Redesigning a minibinder for an Sm domain-containing protein

The target is an Sm domain-containing protein from Saccharomycetales: MSEEIVEQPILPLEIIDKSVGNKVKVLMTSDKEFYGKLIGFDDYVNMVLEDVVEIDNEGTKSDPVKKMLLNGGHVAMIIPDVVA

The starting binder is: SKEEEEIIKELLELMKEISPKLYKIYKKEVEKGNVDVDIALFPAHKYAKKNGREKDIEEIYEKWKKLKQ

Co-folded model of the target and the binder:
Amino acid sequence: MSEEIVEQPILPLEIIDKSVGNKVKVLMTSDKEFYGKLIGFDDYVNMVLEDVVEIDNEGTKSDPVKKMLLNGGHVAMIIPDVVA
Amino acid sequence: SKEEEEIIKELLELMKEISPKLYKIYKKEVEKGNVDVDIALFPAHKYAKKNGREKDIEEIYEKWKKLKQ
């Protein structure tokens, strides 16, 4: 019988890692959206963004915020964004 | 592609079983054409793991990787 532990689940962290240093859109469970440069993240999806603009559910943009920590418990989706 | 649509459908069903709120958000983005399984899976894995569904999300990712080869 073969029961080797090959590896822990491999998820697309590579795509998220590639997004570090680049702009991403982060969708929150509250329907708020944040656009900013992804500086870092952890296994709990806590994230640090720079130069962050919040867009509320009516499309209103905030003034930019220099640095923001997003709580992973409230993150629904991360969309890597390559500015065209 | 039909295969991509089936994989995305599996992801949506898993999210629906985990949380109606997440399902609604994911479905909305799928309808916009914004959801790539690669980009959705990092936060989805966290939620799946918390709900005992880690194997299910891993299967979805493996299907997606094979499709994208």

All structures and binding outcomes here are computed predictions, not measurements.

Problem: Round 1 tries L22Q/E29Q/V35I. The binder's L22 touches target A76, its E29 lies against target L27 and M77 near the like-charged E33, and its V35 also meets M77. Is binding gained or reduced?

Solution: Predicted binding is greatly reduced, and no reliable complex emerges. Polar glutamine may suit A76 poorly, but the three replacements cannot be separated.

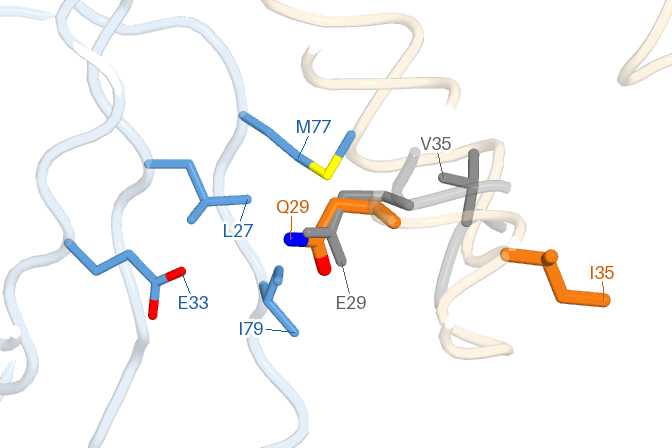
E29Q/V35I near target L27, E33 and M77, with old side chains gray, new ones orange and target residues blue. Each close-up shows one of several predicted models, with close polar atoms joined by dashes; the text follows the consensus of the predictions, so the two can differ.

Problem: Round 2 returns to the start with K21N/E29Y/E58F. Binder K21 touches target T29, E29 meets target L27 and M77, and E58 has no steady partner. Is this bad news for binding?

Solution: Yes, very bad news in the prediction. The binder's placement becomes uncertain, so no contacts explain the loss.

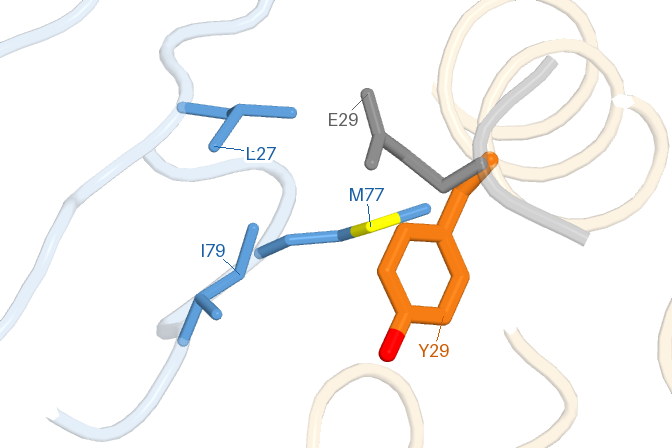
E29Y beside target L27, M77 and I79.

Problem: Round 3 makes V35M/D38L/K46H. Binder V35 touches target M77, D38 touches target I15, and K46 lies along target Y44 and V45 while hydrogen bonding to the G72 backbone. Does binding go down?

Solution: Yes, predicted binding goes down, without a dependable pose. The shorter histidine might fail to reach G72, though either companion replacement could be responsible.

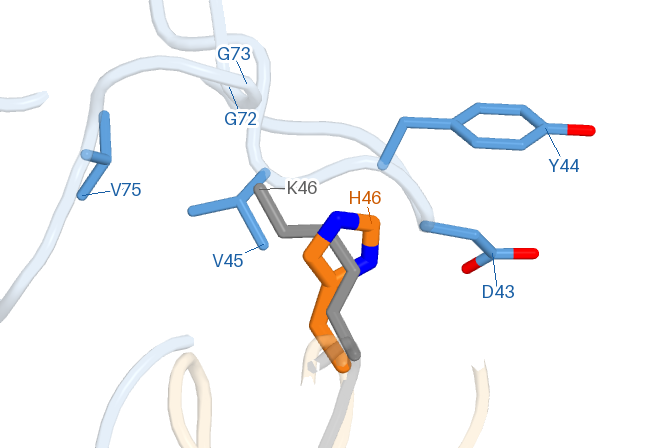
K46H overlaid on the earlier pose, near target Y44, V45 and G72.

Problem: Round 4 tests F42T in the binder's third helix, where F42 nestles among target L13, I16, F41, V45 and I78. Should we anticipate weaker binding than with the best design so far?

Solution: Yes, weaker binding is anticipated. Threonine touches target P12 and I16 and hydrogen bonds to the P12 backbone, while binder H45 and Y47 lose their packing against target L11 and V75. One hydrogen bond apparently cannot replace a ring covering a hydrophobic patch.

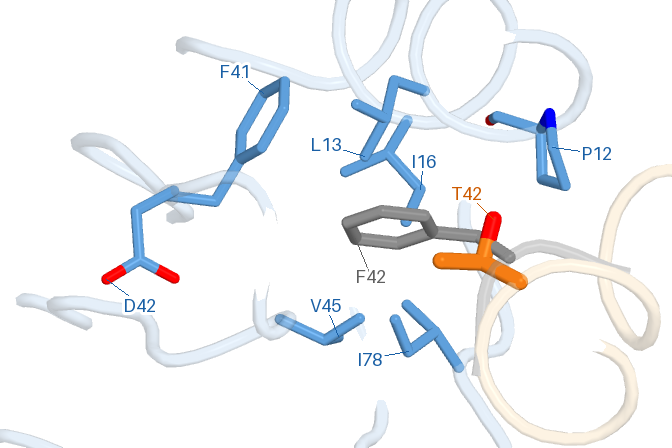
F42T among target P12, L13, I16 and V45.

Problem: Round 5 brings E29R/E54L/Y61L. Binder E29 sits near target L27, M77 and E33, E54 has no lasting contact, and Y61 covers target I10, L11 and P12. Is binding gained or reduced?

Solution: Sharply reduced, according to a prediction that yields no trustworthy complex. Arginine could in principle attract E33, but any such benefit is invisible in this combination.

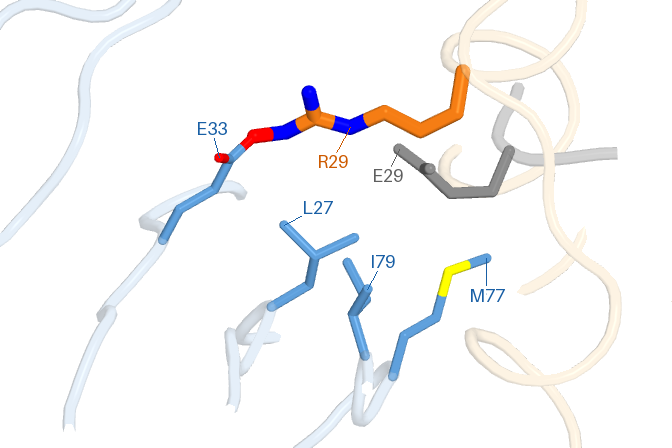
E29R near target L27, E33 and M77.

Problem: Round 6 tries E29W/D38E/E54L. Binder E29 rests against target L27 and M77, D38 meets target I15, and E54 lacks a regular partner. Is this bad news?

Solution: Yes, predicted binding weakens and the pose is unclear. Tryptophan may be too bulky here, although it is not tested alone.

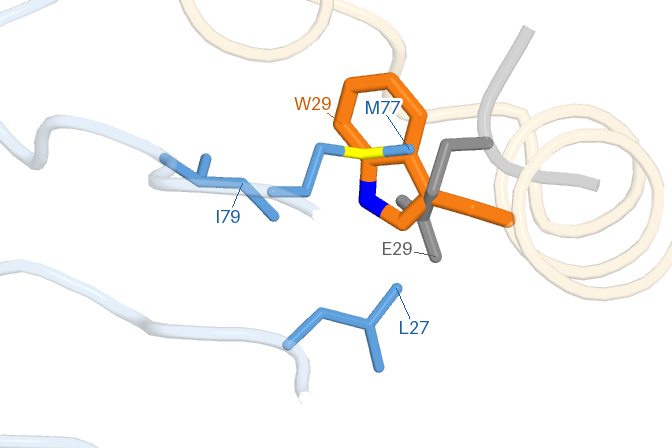
E29W beside target L27, M77 and I79.

Problem: Round 7 makes I25F/N34R/E58D. Binder I25 fits against target L27, T29 and A76, N34 grazes target I79, and E58 makes no steady contact. Does binding go down?

Solution: Yes, computed binding falls steeply, leaving no convincing arrangement. The rigid ring may not fit where isoleucine does, but the other replacements could contribute.

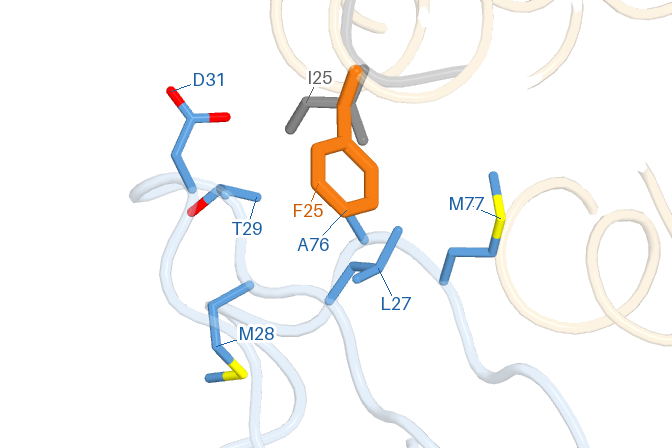
I25F overlaid on the earlier pose, near target L27, T29 and A76.

Problem: Round 8 tests I25H alone, changing the same second-helix contact with target L27, T29 and A76. Would we expect weaker binding?

Solution: Yes, far weaker binding is expected, and the binder cannot be placed reliably. Histidine and phenylalanine are both flat rings, which suggests this site prefers a branched aliphatic side chain.

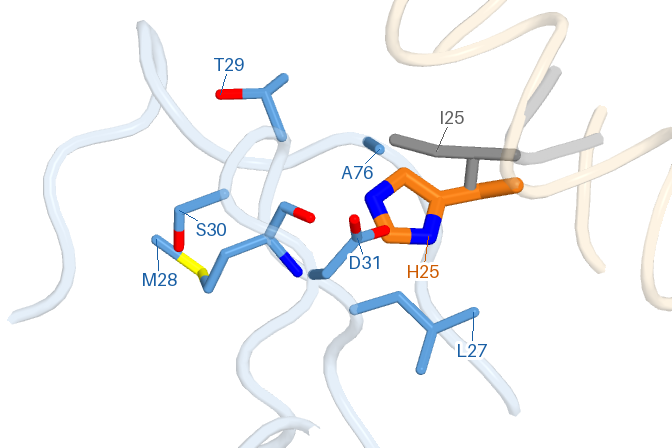
I25H superimposed on the earlier pose, beside target L27, T29 and A76.

Problem: Round 9 brings L22W/Y26L/F42L. Binder L22 touches target A76, Y26 meets target A76 and M77 and hydrogen bonds to the A76 backbone, and F42 covers the patch around target I16. Is binding gained or reduced?

Solution: Predicted binding is much reduced, with no credible pose. Leucine cannot supply tyrosine's side-chain hydrogen bond, one of several possible causes.

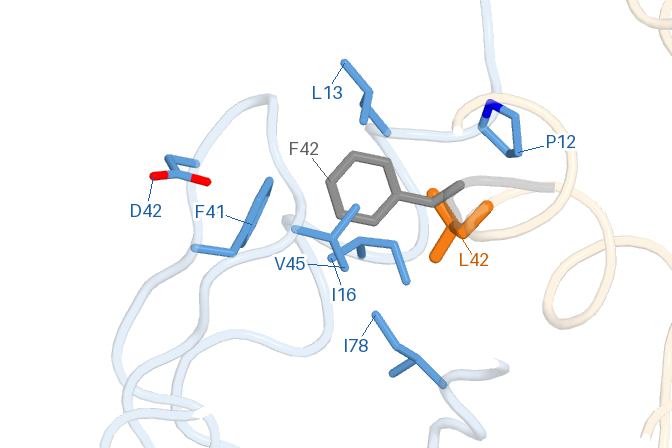
F42L overlaid on the earlier pose, among target L13, I16 and V45.

Problem: Round 10 tries K21Y/I39L/L41N. The original residues respectively touch target T29, rest on target P80 and brush target P12. Is this bad news for binding?

Solution: Yes, the prediction is far worse. The complex is too uncertain to show which replacement matters.

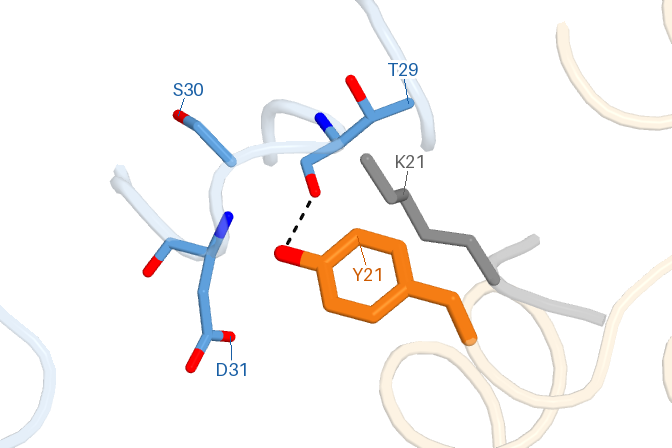
K21Y beside target T29, S30 and D31.

Problem: Round 11 tests F42R, replacing the ring that contacts target L13, I16, F41, V45 and I78. Does binding go down?

Solution: Yes, predicted binding drops heavily and no clear pose remains. Burying a charge among these oily side chains is probably costly, consistent with the smaller loss from polar but uncharged threonine.

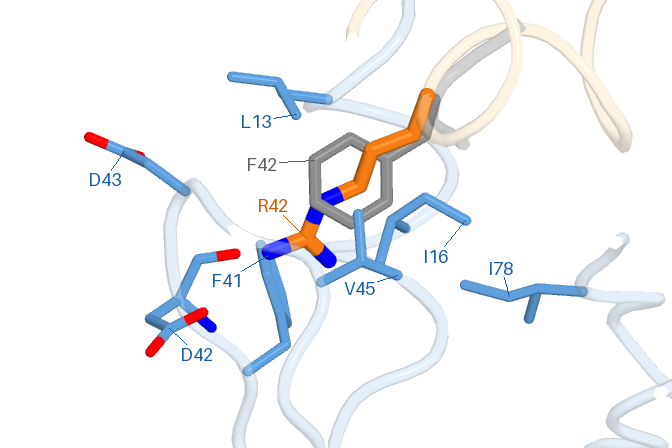
F42R superimposed on the earlier pose, among target L13, I16, F41 and V45.

Problem: Round 12 makes V35F in a binder loop, where valine leans on target M77. Should we anticipate weaker binding?

Solution: Yes, much weaker binding is anticipated, without a reliable placement. Both residues are hydrophobic, so size or shape is the likely trouble.

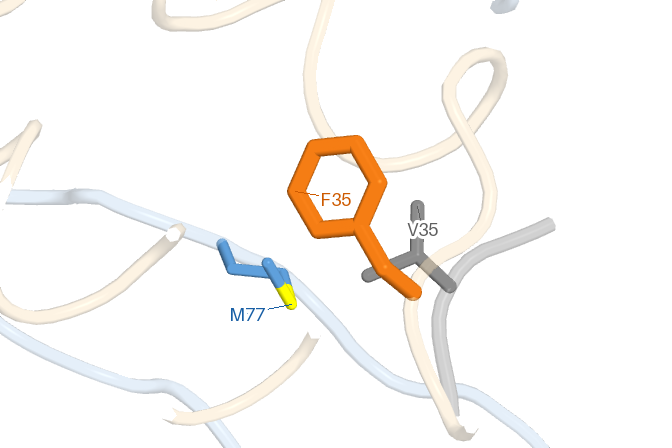
V35F beside target M77.

Problem: Round 13 brings D38Y/F42W/Y47V. Binder D38 touches target I15, F42 covers the patch around target I16, and Y47 contacts target V75 and hydrogen bonds to its backbone. Is binding gained or reduced?

Solution: Reduced, in a prediction with an uncertain pose. Valine lacks tyrosine's hydroxyl and tryptophan may crowd the patch, but neither effect is isolated.

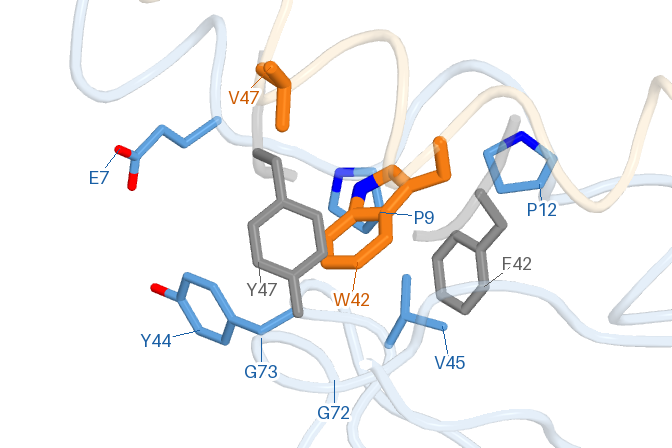
F42W/Y47V near target P12, Y44, V45 and G72.

Problem: Round 14 tests L41Q, at a third-helix residue that only skims target P12. Is this bad news?

Solution: Yes, predicted binding is weaker and the placement doubtful. So slight a contact hardly explains this, and leucine may instead support the binder's own fold.

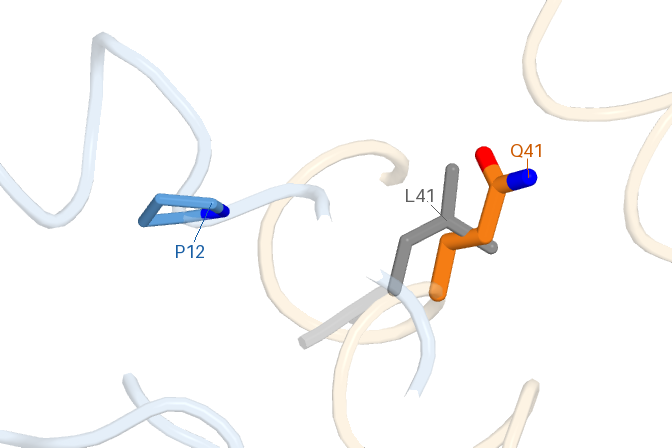
L41Q beside target P12.

Problem: Round 15 makes P43F, still on the starting design. This third-helix proline lies against target A76, M77 and I78. Does binding go down?

Solution: No, predicted binding rises greatly, and P43F is carried forward. Phenylalanine keeps those partners and also reaches target I16, V45 and V75. It probably fills hydrophobic space that proline leaves open, and removing proline may steady the helix.

Elsewhere, binder K28 and D36 gain salt bridges to target E33 and K18. Binder F42 trades target F41 for L11, while binder K21 and E29 lose their packing against target T29 and M77.

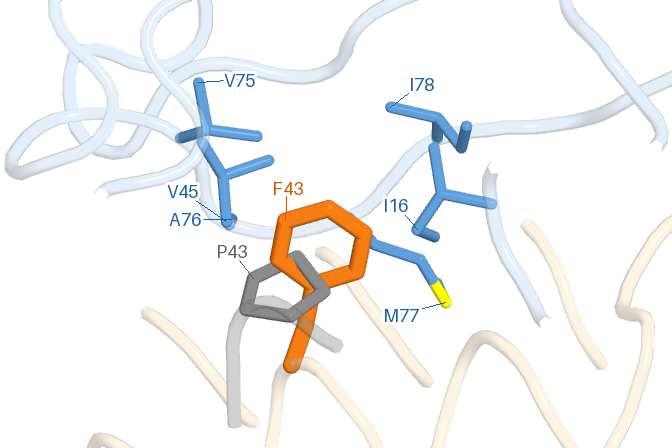
P43F among target I16, V45, V75, A76, M77 and I78.

Problem: Round 16 adds K24R/D38E/Y47W. Binder K24 has no steady partner, D38 touches target I15, and Y47 now meets target T29 while hydrogen bonding to the V75 backbone. Would we expect weaker binding than with the best design so far?

Solution: No, better binding is expected, and all three replacements are kept. Binder R24 still has no steady contact, E38 forms a salt bridge with target K18, and W47 touches target T29 and A76 while hydrogen bonding to the V75 and A76 backbones. The longer acid and broader ring may both help, though their shares are unknown.

Binder F43 and H45 also pick up target M47 and I10, while I39 leaves target I15 and K46 loses its hydrogen bond to target G72.

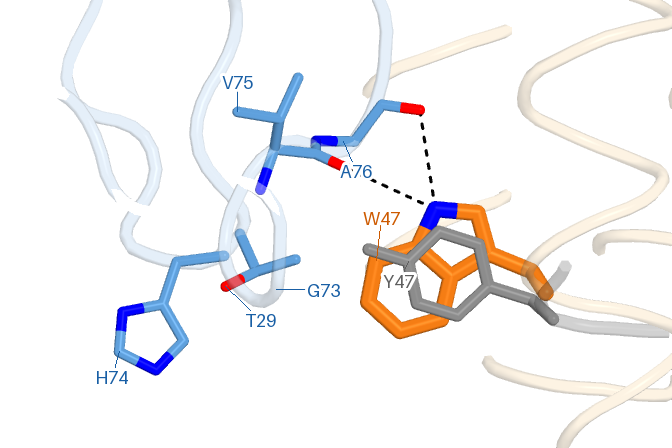
Y47W near target T29, V75 and A76.

Problem: Round 17 tries K21T/N34L/K46R. Binder K21 now touches target T29 and hydrogen bonds to its backbone, N34 rests on target I79, and K46 grazes target Y44, V45 and G72. Is binding gained or reduced?

Solution: Neither. Predicted binding is about the same, and the replacements are dropped. Binder R46 touches target V45 and hydrogen bonds to the Y44 and G72 backbones, but T21 and L34 only brush the target. Gains and losses may cancel.

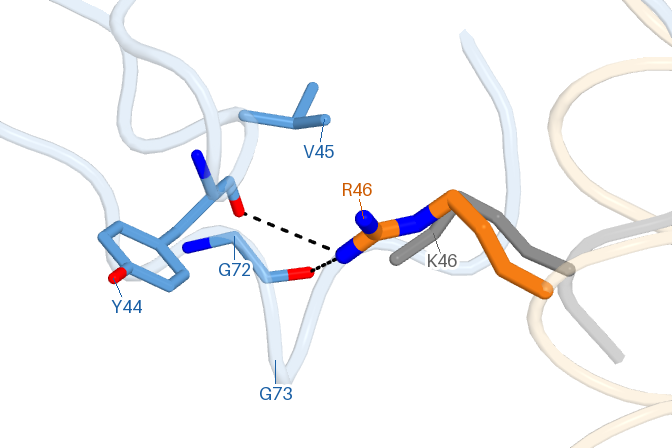
K46R beside target Y44, V45 and G72.

Problem: Round 18 makes L22M/A40Y/K49S. Binder L22 touches target A76, A40 just reaches target M77, and K49 has no regular contact. Is this bad news?

Solution: Yes, predicted binding is far weaker. Binder M22 meets target T29 and A76, Y40 presses on target M77, and S49 grazes target E7. Despite some gains elsewhere, binder V35 loses M77 and D36 loses target K18 and P80. The large tyrosine may push that loop aside.

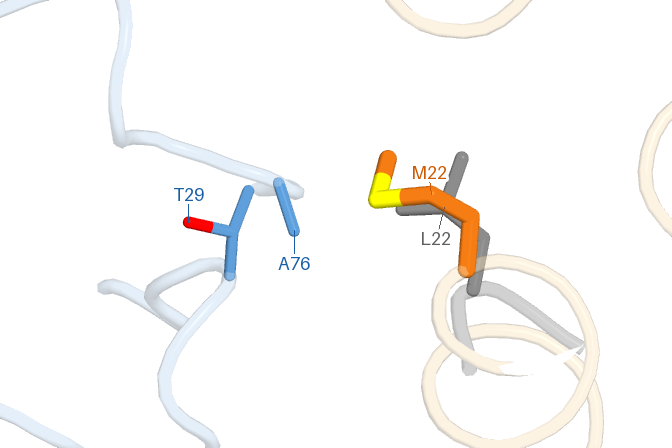
L22M beside target T29 and A76.

Problem: Round 19 brings K32W/N34W/A40F. Binder K32 sits near the like-charged target K25, N34 touches target I79, and A40 skims target M77. Does binding go down?

Solution: Yes, computed binding falls a long way. Binder W32 finds no steady partner, W34 keeps target I79, and F40 meets target M77. Binder V35 again loses M77, while L22 and I25 lose target A76. This suggests crowding by a ring at position 40, though neither round isolates it.

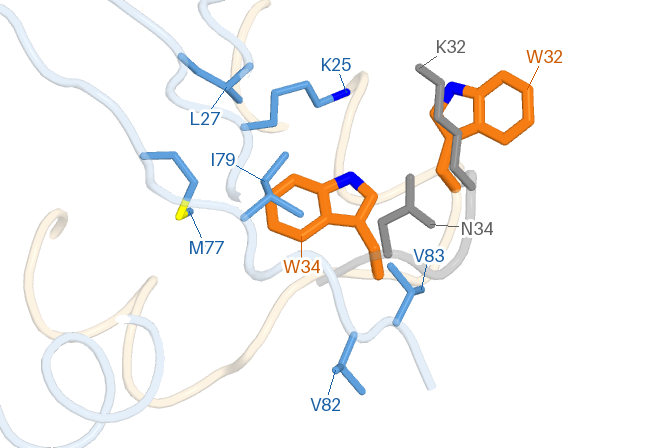
N34W/K32W near target K25, M77 and I79.

The best design overall comes from round 16. It carries K24R/D38E/P43F/Y47W and is predicted to bind far better than the start, with a confidently modelled interface.

Its sequence is: SKEEEEIIKELLELMKEISPKLYRIYKKEVEKGNVDVEIALFFAHKWAKKNGREKDIEEIYEKWKKLKQ

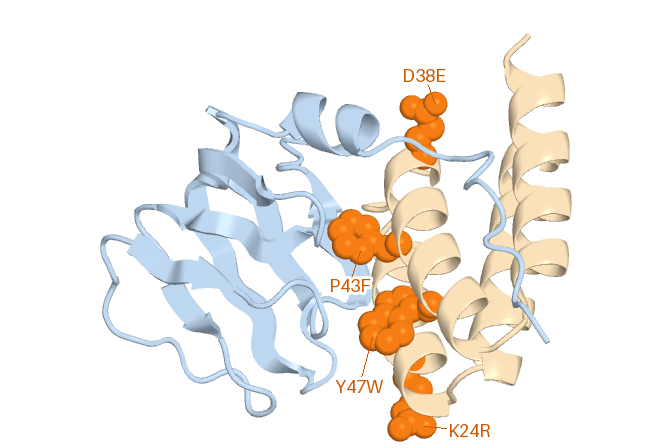
The whole final complex, with the target pale blue, the binder pale orange and side chains that differ from the start as orange spheres.

The predictions favor a hydrophobic center on the binder's third helix, with phenylalanines at 42 and 43 covering the target surface around I16 and V45. Beside it, they favor keeping aliphatic L22, I25, V35 and I39, along with aromatic Y26 and W47, which hydrogen bond to the target backbone in the V75 and A76 stretch. Complementary charges line the edge, where binder D36 and E38 pair with target K18, binder K28 with target E33, and binder E29 with target K25.

They disfavor polar or charged replacements at binder position 42, glutamine at 41, and rings at 25, 35 and probably 40. Extra bulk appears to pay where it reaches open hydrophobic surface, as at 43, and to cost where it displaces a neighbor that already fits.